A lone tryptophan, the only one in its chain, was the most distinctive residue of the helical site addressed here on a DUF465 domain-containing protein from an Alphaproteobacteria bacterium. The binder was a nanobody, altered in a series of mutants, each built on and compared with the best design so far, termed the reference. Every structure and every judgement of binding came from computation, not experiment.

Target sequence: MNAEREHKHLAQTDRHIAELKKDIARQWQIIEELSMGGQPLHEAISMLRLLKDHLRIMERHRQSILDELRSDRA

Starting nanobody: QVQLAESGGGLVQAGGSLRLSCAASGRTEGLINMGWFRQAPGKERDFVAGIFLYSGRTYYADSVKGRFTITRDNYKNTLYLQMDSLKPEDTAVYYCKGELIDIARGTSEDVWGQGTLVTVSS

Predicted complex (target, then binder):
Amino acid sequence: MNAEREHKHLAQTDRHIAELKKDIARQWQIIEELSMGGQPLHEAISMLRLLKDHLRIMERHRQSILDELRSDRA
Amino acid sequence: QVQLAESGGGLVQAGGSLRLSCAASGRTEGLINMGWFRQAPGKERDFVAGIFLYSGRTYYADSVKGRFTITRDNYKNTLYLQMDSLKPEDTAVYYCKGELIDIARGTSEDVWGQGTLVTVSS
Repeated sequence: MNAEREHKHLAQTDRHIAELKKDIARQWQIIEELSMGGQPLHEAISMLRLLKDHLRIMERHRQSILDELRSDRA
Repeated sequence: QVQLAESGGGLVQAGGSLRLSCAASGRTEGLINMGWFRQAPGKERDFVAGIFLYSGRTYYADSVKGRFTITRDNYKNTLYLQMDSLKPEDTAVYYCKGELIDIARGTSEDVWGQGTLVTVSS
């Protein structure tokens, strides 16, 4: 059923978003540790940017799934 | 841009206490640490205390350990310095500092407040 498939897609998307949020939190801590040690930050900041861009994409995907679920209820 | 605003300085007797505040405003998501520095007349600016904002780790200059406590209000982006058992040697202008990450450029920079005067009389 289409609604059940979309709920499964939503749950999978939420798991990926949660994993990305954990990765972003860890990346901030990596940047802090490098800063404390006086080490270069550029690569770690670039990784943070890529993770944040990926999260934005997944959040847009999540919204698309929610929009489909609202249409199916009508 | 991030702006830092210190408050809470003043005149206090030796053995007394003061609490300094540093309010951060603007695009604060890029701040990774904040701290306090102080500059006595005719001396260089010295580190006092700091906190890493994502891990919560605190660190102190040896001269203030056990007397000063740095804390943060997560809801208001406000840094506090509780100064207890104050000595005349603690007399200085106290500055708030933050390290700000520019994610798009891949760089970091220091941001400083204007300072607040603490005078400890004997």

In the starting model, binder Ile32 in CDR1 rested against target Trp28, Ile31 and Glu32. CDR2 gathered around target Glu32 and Met36, while CDR3 reached from target Trp28 and Ser35 to the helical stretch between His42 and Lys52.

## Mutant 1: p.Ile101Tyr

Binder Ile101, in CDR3, lay against target Trp28, Ile31 and Ile45. With tyrosine in its place, predicted affinity was lower. The ring kept Trp28 and Ile45 and hydrogen-bonded to target Lys52, but lost Ile31, and CDR2 gave up some contact with target Glu32. This hydrophobic spot probably suited a compact aliphatic side chain better than an aromatic one.

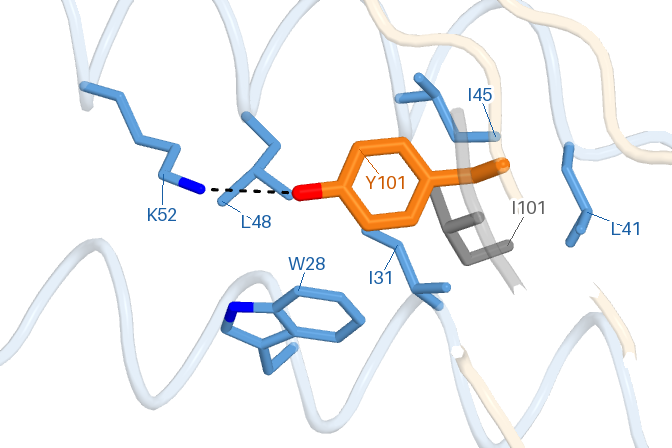
The p.Ile101Tyr replacement near target Trp28, Ile31, Ile45 and Lys52, with the old side chain gray, the new one orange and target residues blue. Dashes in these pictures mark polar contacts in a single prediction; some don't hold up in repeat predictions, and the text doesn't count them.

## Mutant 2: p.Tyr54Gly

In CDR2, binder Tyr54 leaned on target Trp28 and Glu32 and made a backbone hydrogen bond to the latter. The glycine mutant underperformed the reference in silico. Position 54 no longer held any stable contact, and neighbouring binder Leu53 lost its backbone bond to Glu32. Removing the side chain likely uncovered Trp28 and loosened the loop.

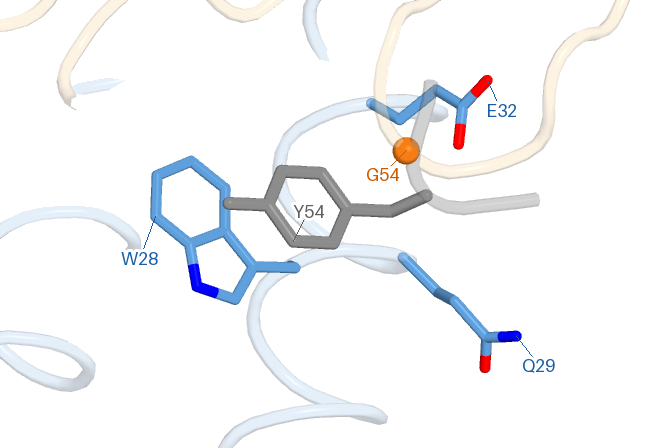
The p.Tyr54Gly replacement beside target Trp28, Gln29 and Glu32.

## Mutant 3: p.Tyr54Asp

The same tyrosine, with its contacts to target Trp28 and Glu32, was next exchanged for aspartate. Predicted affinity was lower than that of the reference. Asp54 retained the backbone bond but lost the packing and brought its carboxylate close to that of Glu32. Charge repulsion plausibly added to the cost of leaving Trp28.

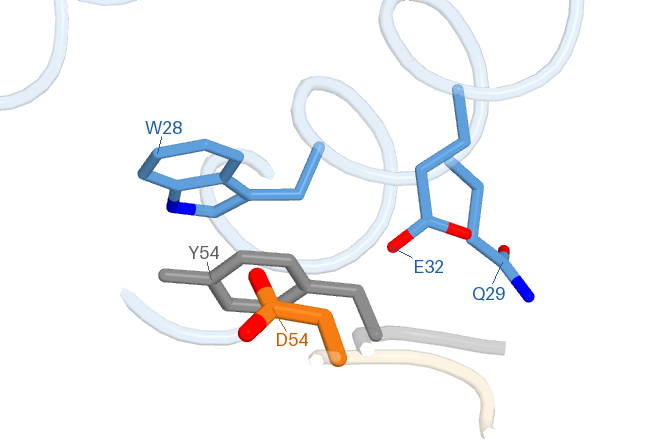
The p.Tyr54Asp replacement with target Trp28, Gln29 and Glu32.

## Mutant 4: p.Ile103Thr

Threonine replaced binder Ile103, a CDR3 residue touching target Trp28, Leu48, Arg49 and Lys52. In silico, this mutant underperformed. Thr103 reached only target Ile45 and Leu48, although binder Ala104 gained a backbone bond to Arg49. A small polar residue seemed a poor partner for a surface formed partly by the long hydrocarbon stems of arginine and lysine.

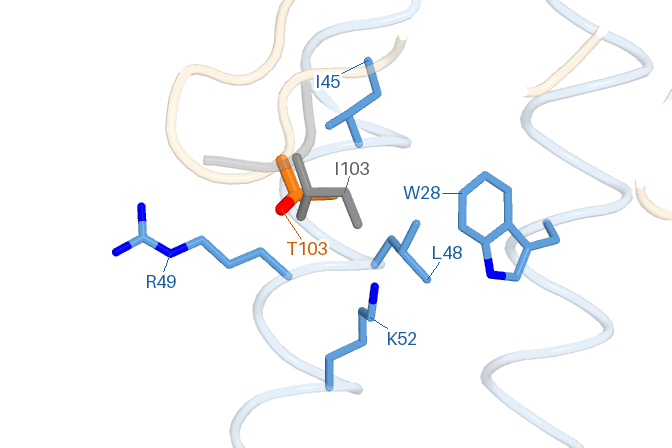
The p.Ile103Thr replacement among target Trp28, Ile45, Leu48, Arg49 and Lys52.

## Mutant 5: p.Phe52Tyr + p.Ser108Ile

Binder Phe52 in CDR2 sat on target Glu32 and Met36, whereas binder Ser108 in CDR3 only grazed target Leu41. Replacing both left predicted affinity about the same, and the starting design remained the reference. Tyr52 preserved the ring's contacts and Ile108 settled against Leu41, but hydrogen bonds from binder Glu99 to target Ser35 and from binder Gly106 to target His42 disappeared. Gains and losses may have cancelled, though neither replacement was tested alone.

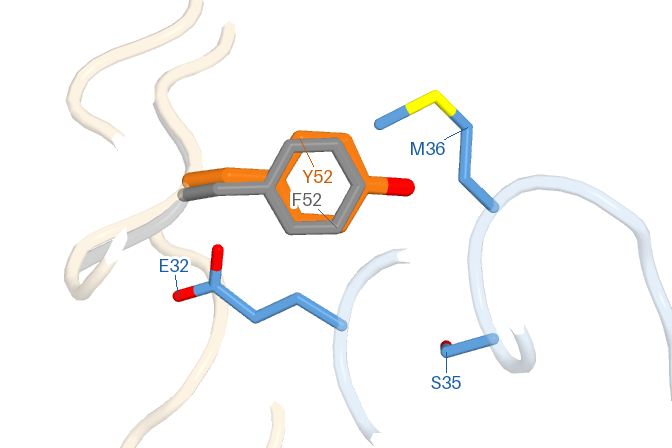
The p.Phe52Tyr replacement near target Glu32, Ser35 and Met36.

## Mutant 6: p.Ile103Trp

Binder Ile103, still against target Trp28, Leu48, Arg49 and Lys52, was changed to tryptophan. The mutant outperformed the starting design in silico and became the reference. Trp103 traded Trp28 for target Ile45 and kept the other partners. Hydrogen bonds appeared from binder Asn33 to target Ser35 and from the backbone of binder Arg105 to target His42, while some CDR1 and CDR2 contacts with target Trp28 and Glu32 lapsed. The broad indole probably covered this helical face more fully than isoleucine had.

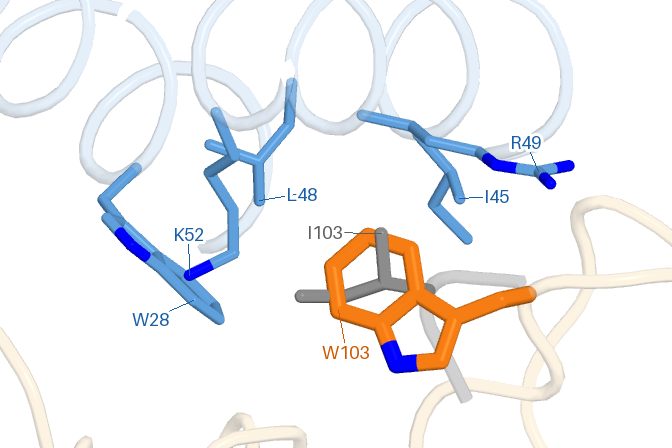
The p.Ile103Trp replacement with target Trp28, Ile45, Leu48, Arg49 and Lys52.

## Mutant 7: p.Phe52Ser

Serine took the place of binder Phe52, whose ring lay over target Glu32 and Met36. Predicted affinity was far lower. The complex could not be modelled reliably, so no new contacts could be described. The ring may have been needed both to cover the methionine and to support CDR2.

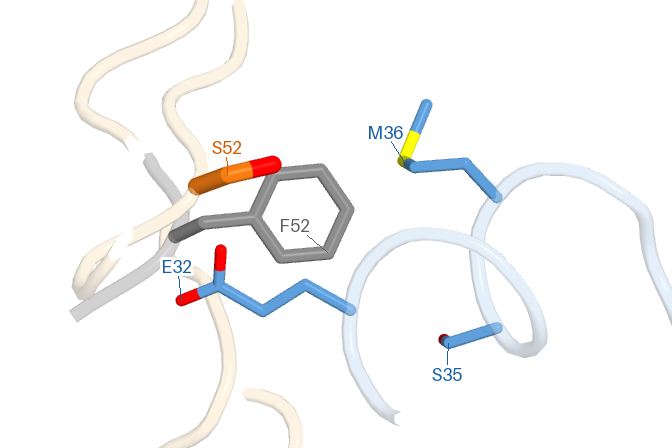
The p.Phe52Ser replacement with target Glu32, Ser35 and Met36.

## Mutant 8: p.Ala104Gly

Binder Ala104 in CDR3, which had no lasting contact with the target, was trimmed to glycine. Predicted affinity was essentially unchanged, and alanine was retained. Gly104 merely brushed target Arg49, suggesting that the methyl group mattered little to the interface.

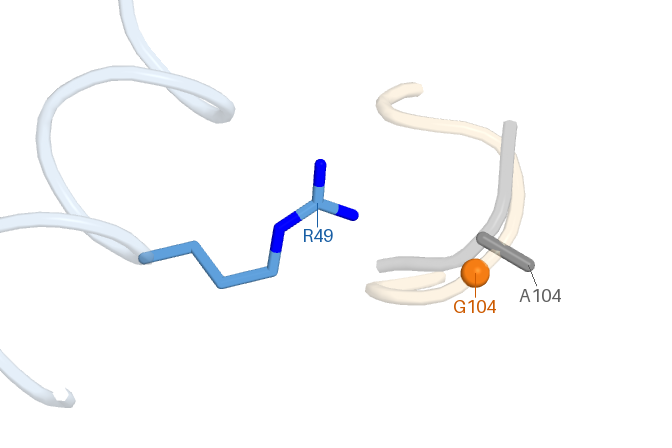
The p.Ala104Gly replacement beside target Arg49.

## Mutant 9: p.Phe52Arg + p.Ile101Thr

This pair put a charge at binder position 52, where phenylalanine met target Glu32 and Met36, and a polar group at position 101, where isoleucine now met target Trp28 and Ile45. It underperformed in silico by a wide margin, and no dependable binding geometry emerged. Losing hydrophobic character in both loops was a likely cause. The effects could not be separated, although p.Phe52Ser suggested that removing the ring might suffice.

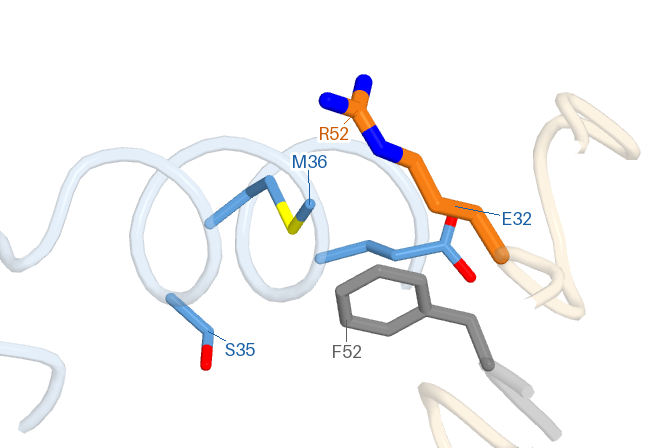
The p.Phe52Arg replacement near target Glu32, Ser35 and Met36.

## Mutant 10: p.Gly106Ala

Binder Gly106 in CDR3 shared a backbone-to-backbone hydrogen bond with target His42. Alanine here gave higher predicted affinity and was carried forward with Trp103. The new residue packed against target Ile45. Its methyl group presumably filled a small hydrophobic gap and may also have stiffened the loop.

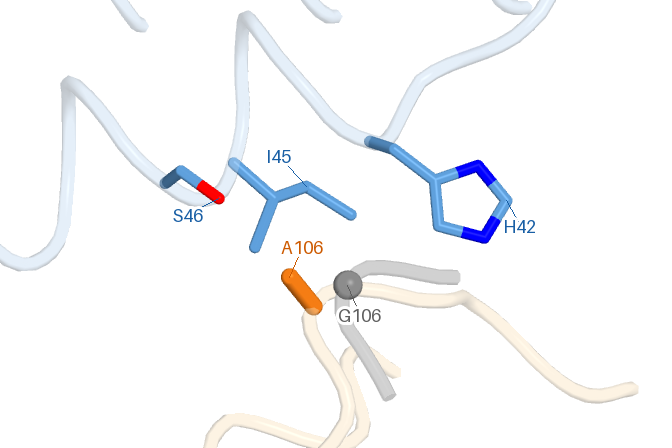
The p.Gly106Ala replacement beside target His42, Ile45 and Ser46.

## Mutant 11: p.Asn33Arg + p.Tyr54Lys

Basic residues replaced binder Asn33 in CDR1, hydrogen-bonded to target Ser35, and binder Tyr54, which by now touched target Ala25 and Trp28 and bonded through its backbone to Glu32. The double mutant outperformed the reference in silico, and both replacements were kept. Arg33 lay along Ser35 and hydrogen-bonded to its side chain and backbone. Lys54 lost Ala25 but maintained the Trp28 contact and the bond to Glu32. Closer engagement of Ser35 or added positive charge near the target's glutamates could have helped, but neither replacement could be credited alone.

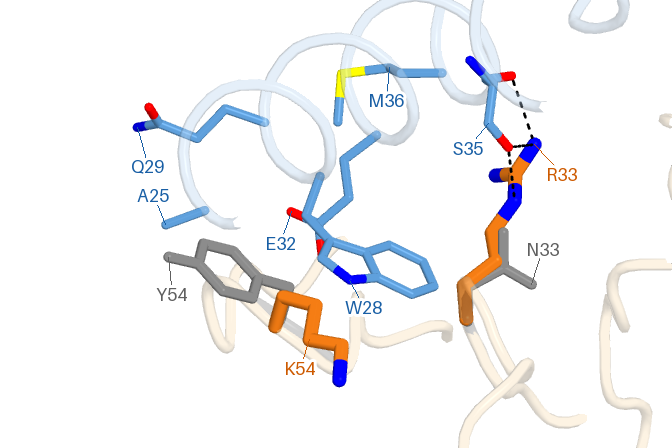
The p.Asn33Arg + p.Tyr54Lys replacements with target Ala25, Trp28, Glu32, Ser35 and Met36.

## Mutant 12: p.Ala106Leu

In the new reference, binder Ala106 contacted target His42 and Ile45, with a backbone bond to His42. Enlarging it to leucine made no appreciable difference to predicted affinity, so alanine stayed. Leu106 touched the same residues and reached target Ser46, but lacked the backbone bond. A methyl group apparently captured most of the benefit available here.

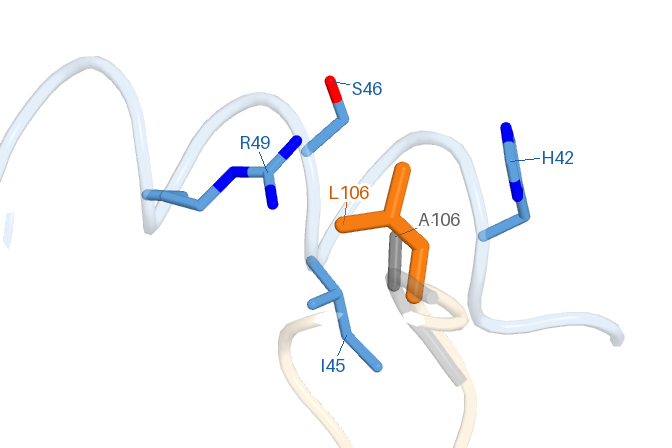
The p.Ala106Leu replacement near target His42, Ile45, Ser46 and Arg49.

## Mutant 13: p.Trp103Leu

Binder Trp103 spanned target Ile45, Leu48, Arg49 and Lys52 and formed a backbone bond to Arg49. When leucine replaced it, predicted affinity was much lower. Leu103 lost Ile45 and the bond, and binder Ile101 parted from target Trp28, although binder Ile32 regained that contact. Together with the isoleucine and threonine results, this implied that the position needed breadth as well as hydrophobicity.

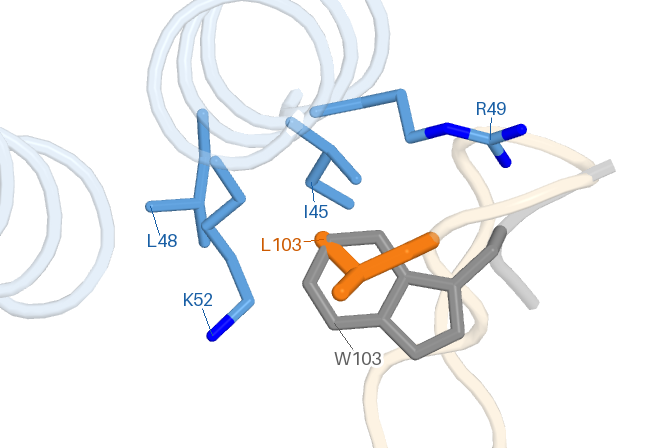
The p.Trp103Leu replacement among target Ile45, Leu48, Arg49 and Lys52.

## Mutant 14: p.Ile101Phe

Phenylalanine was substituted for binder Ile101, which rested on target Trp28 and Ile45. The mutant greatly underperformed in silico. Phe101 kept those partners and added target Ile31 and Leu48, so the contacts did not explain the result. Since tyrosine had also fared poorly, an aromatic ring may have been too bulky to fit without strain.

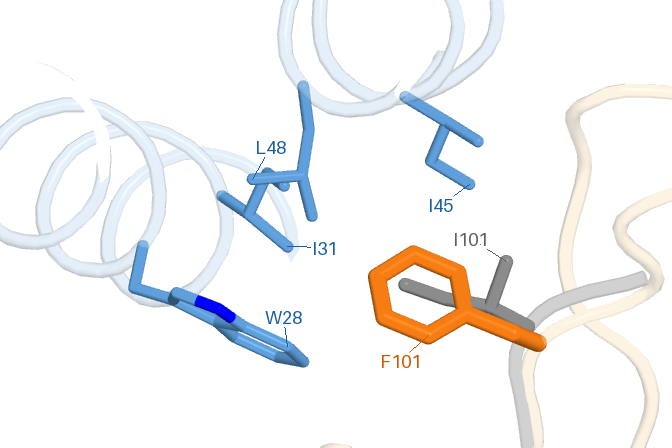
The p.Ile101Phe replacement with target Trp28, Ile31, Ile45 and Leu48.

## Mutant 15: p.Arg57Ile

Binder Arg57 in CDR2 formed a salt bridge with target Glu33 and lay against Met36. The isoleucine mutant performed on a par with the reference in silico and was not adopted. Ile57 had no salt bridge and only skimmed Met36. The ion pair probably contributed little, as is common for those exposed to water.

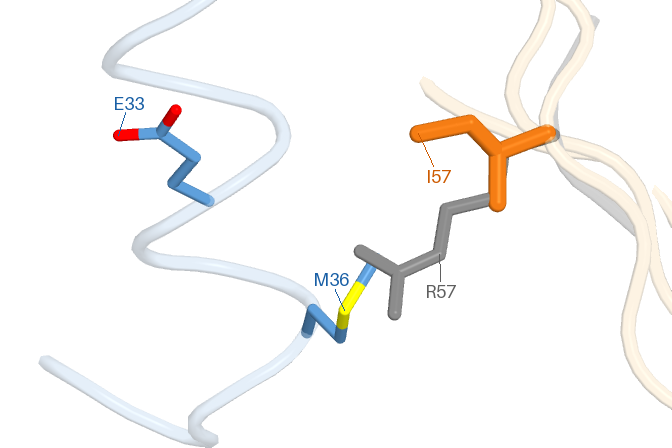
The p.Arg57Ile replacement beside target Glu33 and Met36.

## Mutant 16: p.Arg33Ile + p.Ser55Pro

Binder Arg33 packed against and hydrogen-bonded to target Ser35, while binder Ser55 in CDR2 bonded to target Glu32 through backbone and side chain. With isoleucine and proline in their places, predicted affinity was far lower, and the binder could not be placed with confidence. Isoleucine's side chain cannot hydrogen-bond, and proline lacks both a hydroxyl and a backbone NH. Either loss, or distortion of CDR2, could have been responsible.

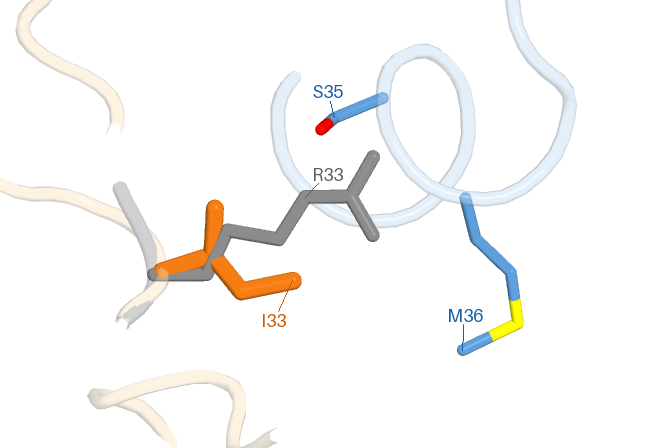
The p.Arg33Ile replacement, laid onto the earlier design's pose, near target Ser35 and Met36.

## The resulting design

The best design overall was mutant 11, which carried p.Asn33Arg + p.Tyr54Lys + p.Ile103Trp + p.Gly106Ala. Its predicted affinity was far higher than that of the starting nanobody, and its interface was modelled with confidence.

Final sequence: QVQLAESGGGLVQAGGSLRLSCAASGRTEGLIRMGWFRQAPGKERDFVAGIFLKSGRTYYADSVKGRFTITRDNYKNTLYLQMDSLKPEDTAVYYCKGELIDWARATSEDVWGQGTLVTVSS

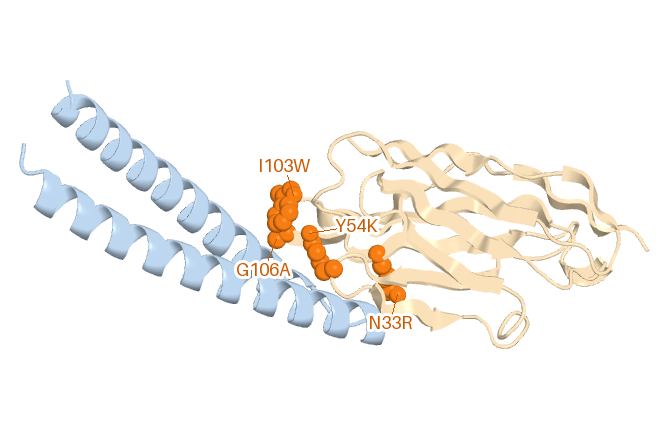
The whole final complex, with the target pale blue, the binder pale orange and side chains that differ from the start as orange spheres.

## What the target wanted from a binder

The predictions favored an interface carried by binder positions 52, 101 and 103: an aromatic ring at 52 over target Glu32 and Met36, isoleucine at 101 against target Trp28 and Ile45, and tryptophan at 103 across target Ile45, Leu48, Arg49 and Lys52. At binder position 106, alanine was enough to reach Ile45.

Around this core, the models favored a side chain at binder position 54 long enough to lie on target Trp28, with Lys54 and Arg33 supported only as a pair. They also appeared to favor preserving the hydrogen bonds from binder positions 33 and 55 to target Ser35 and Glu32, respectively. Binder positions 57 and 104 tolerated the replacements tried.

The choices to avoid in the binder, by these predictions, were loss of the ring at 52, an aromatic residue at 101, a smaller residue at 103, glycine or aspartate at 54, and the combination of isoleucine at 33 with proline at 55.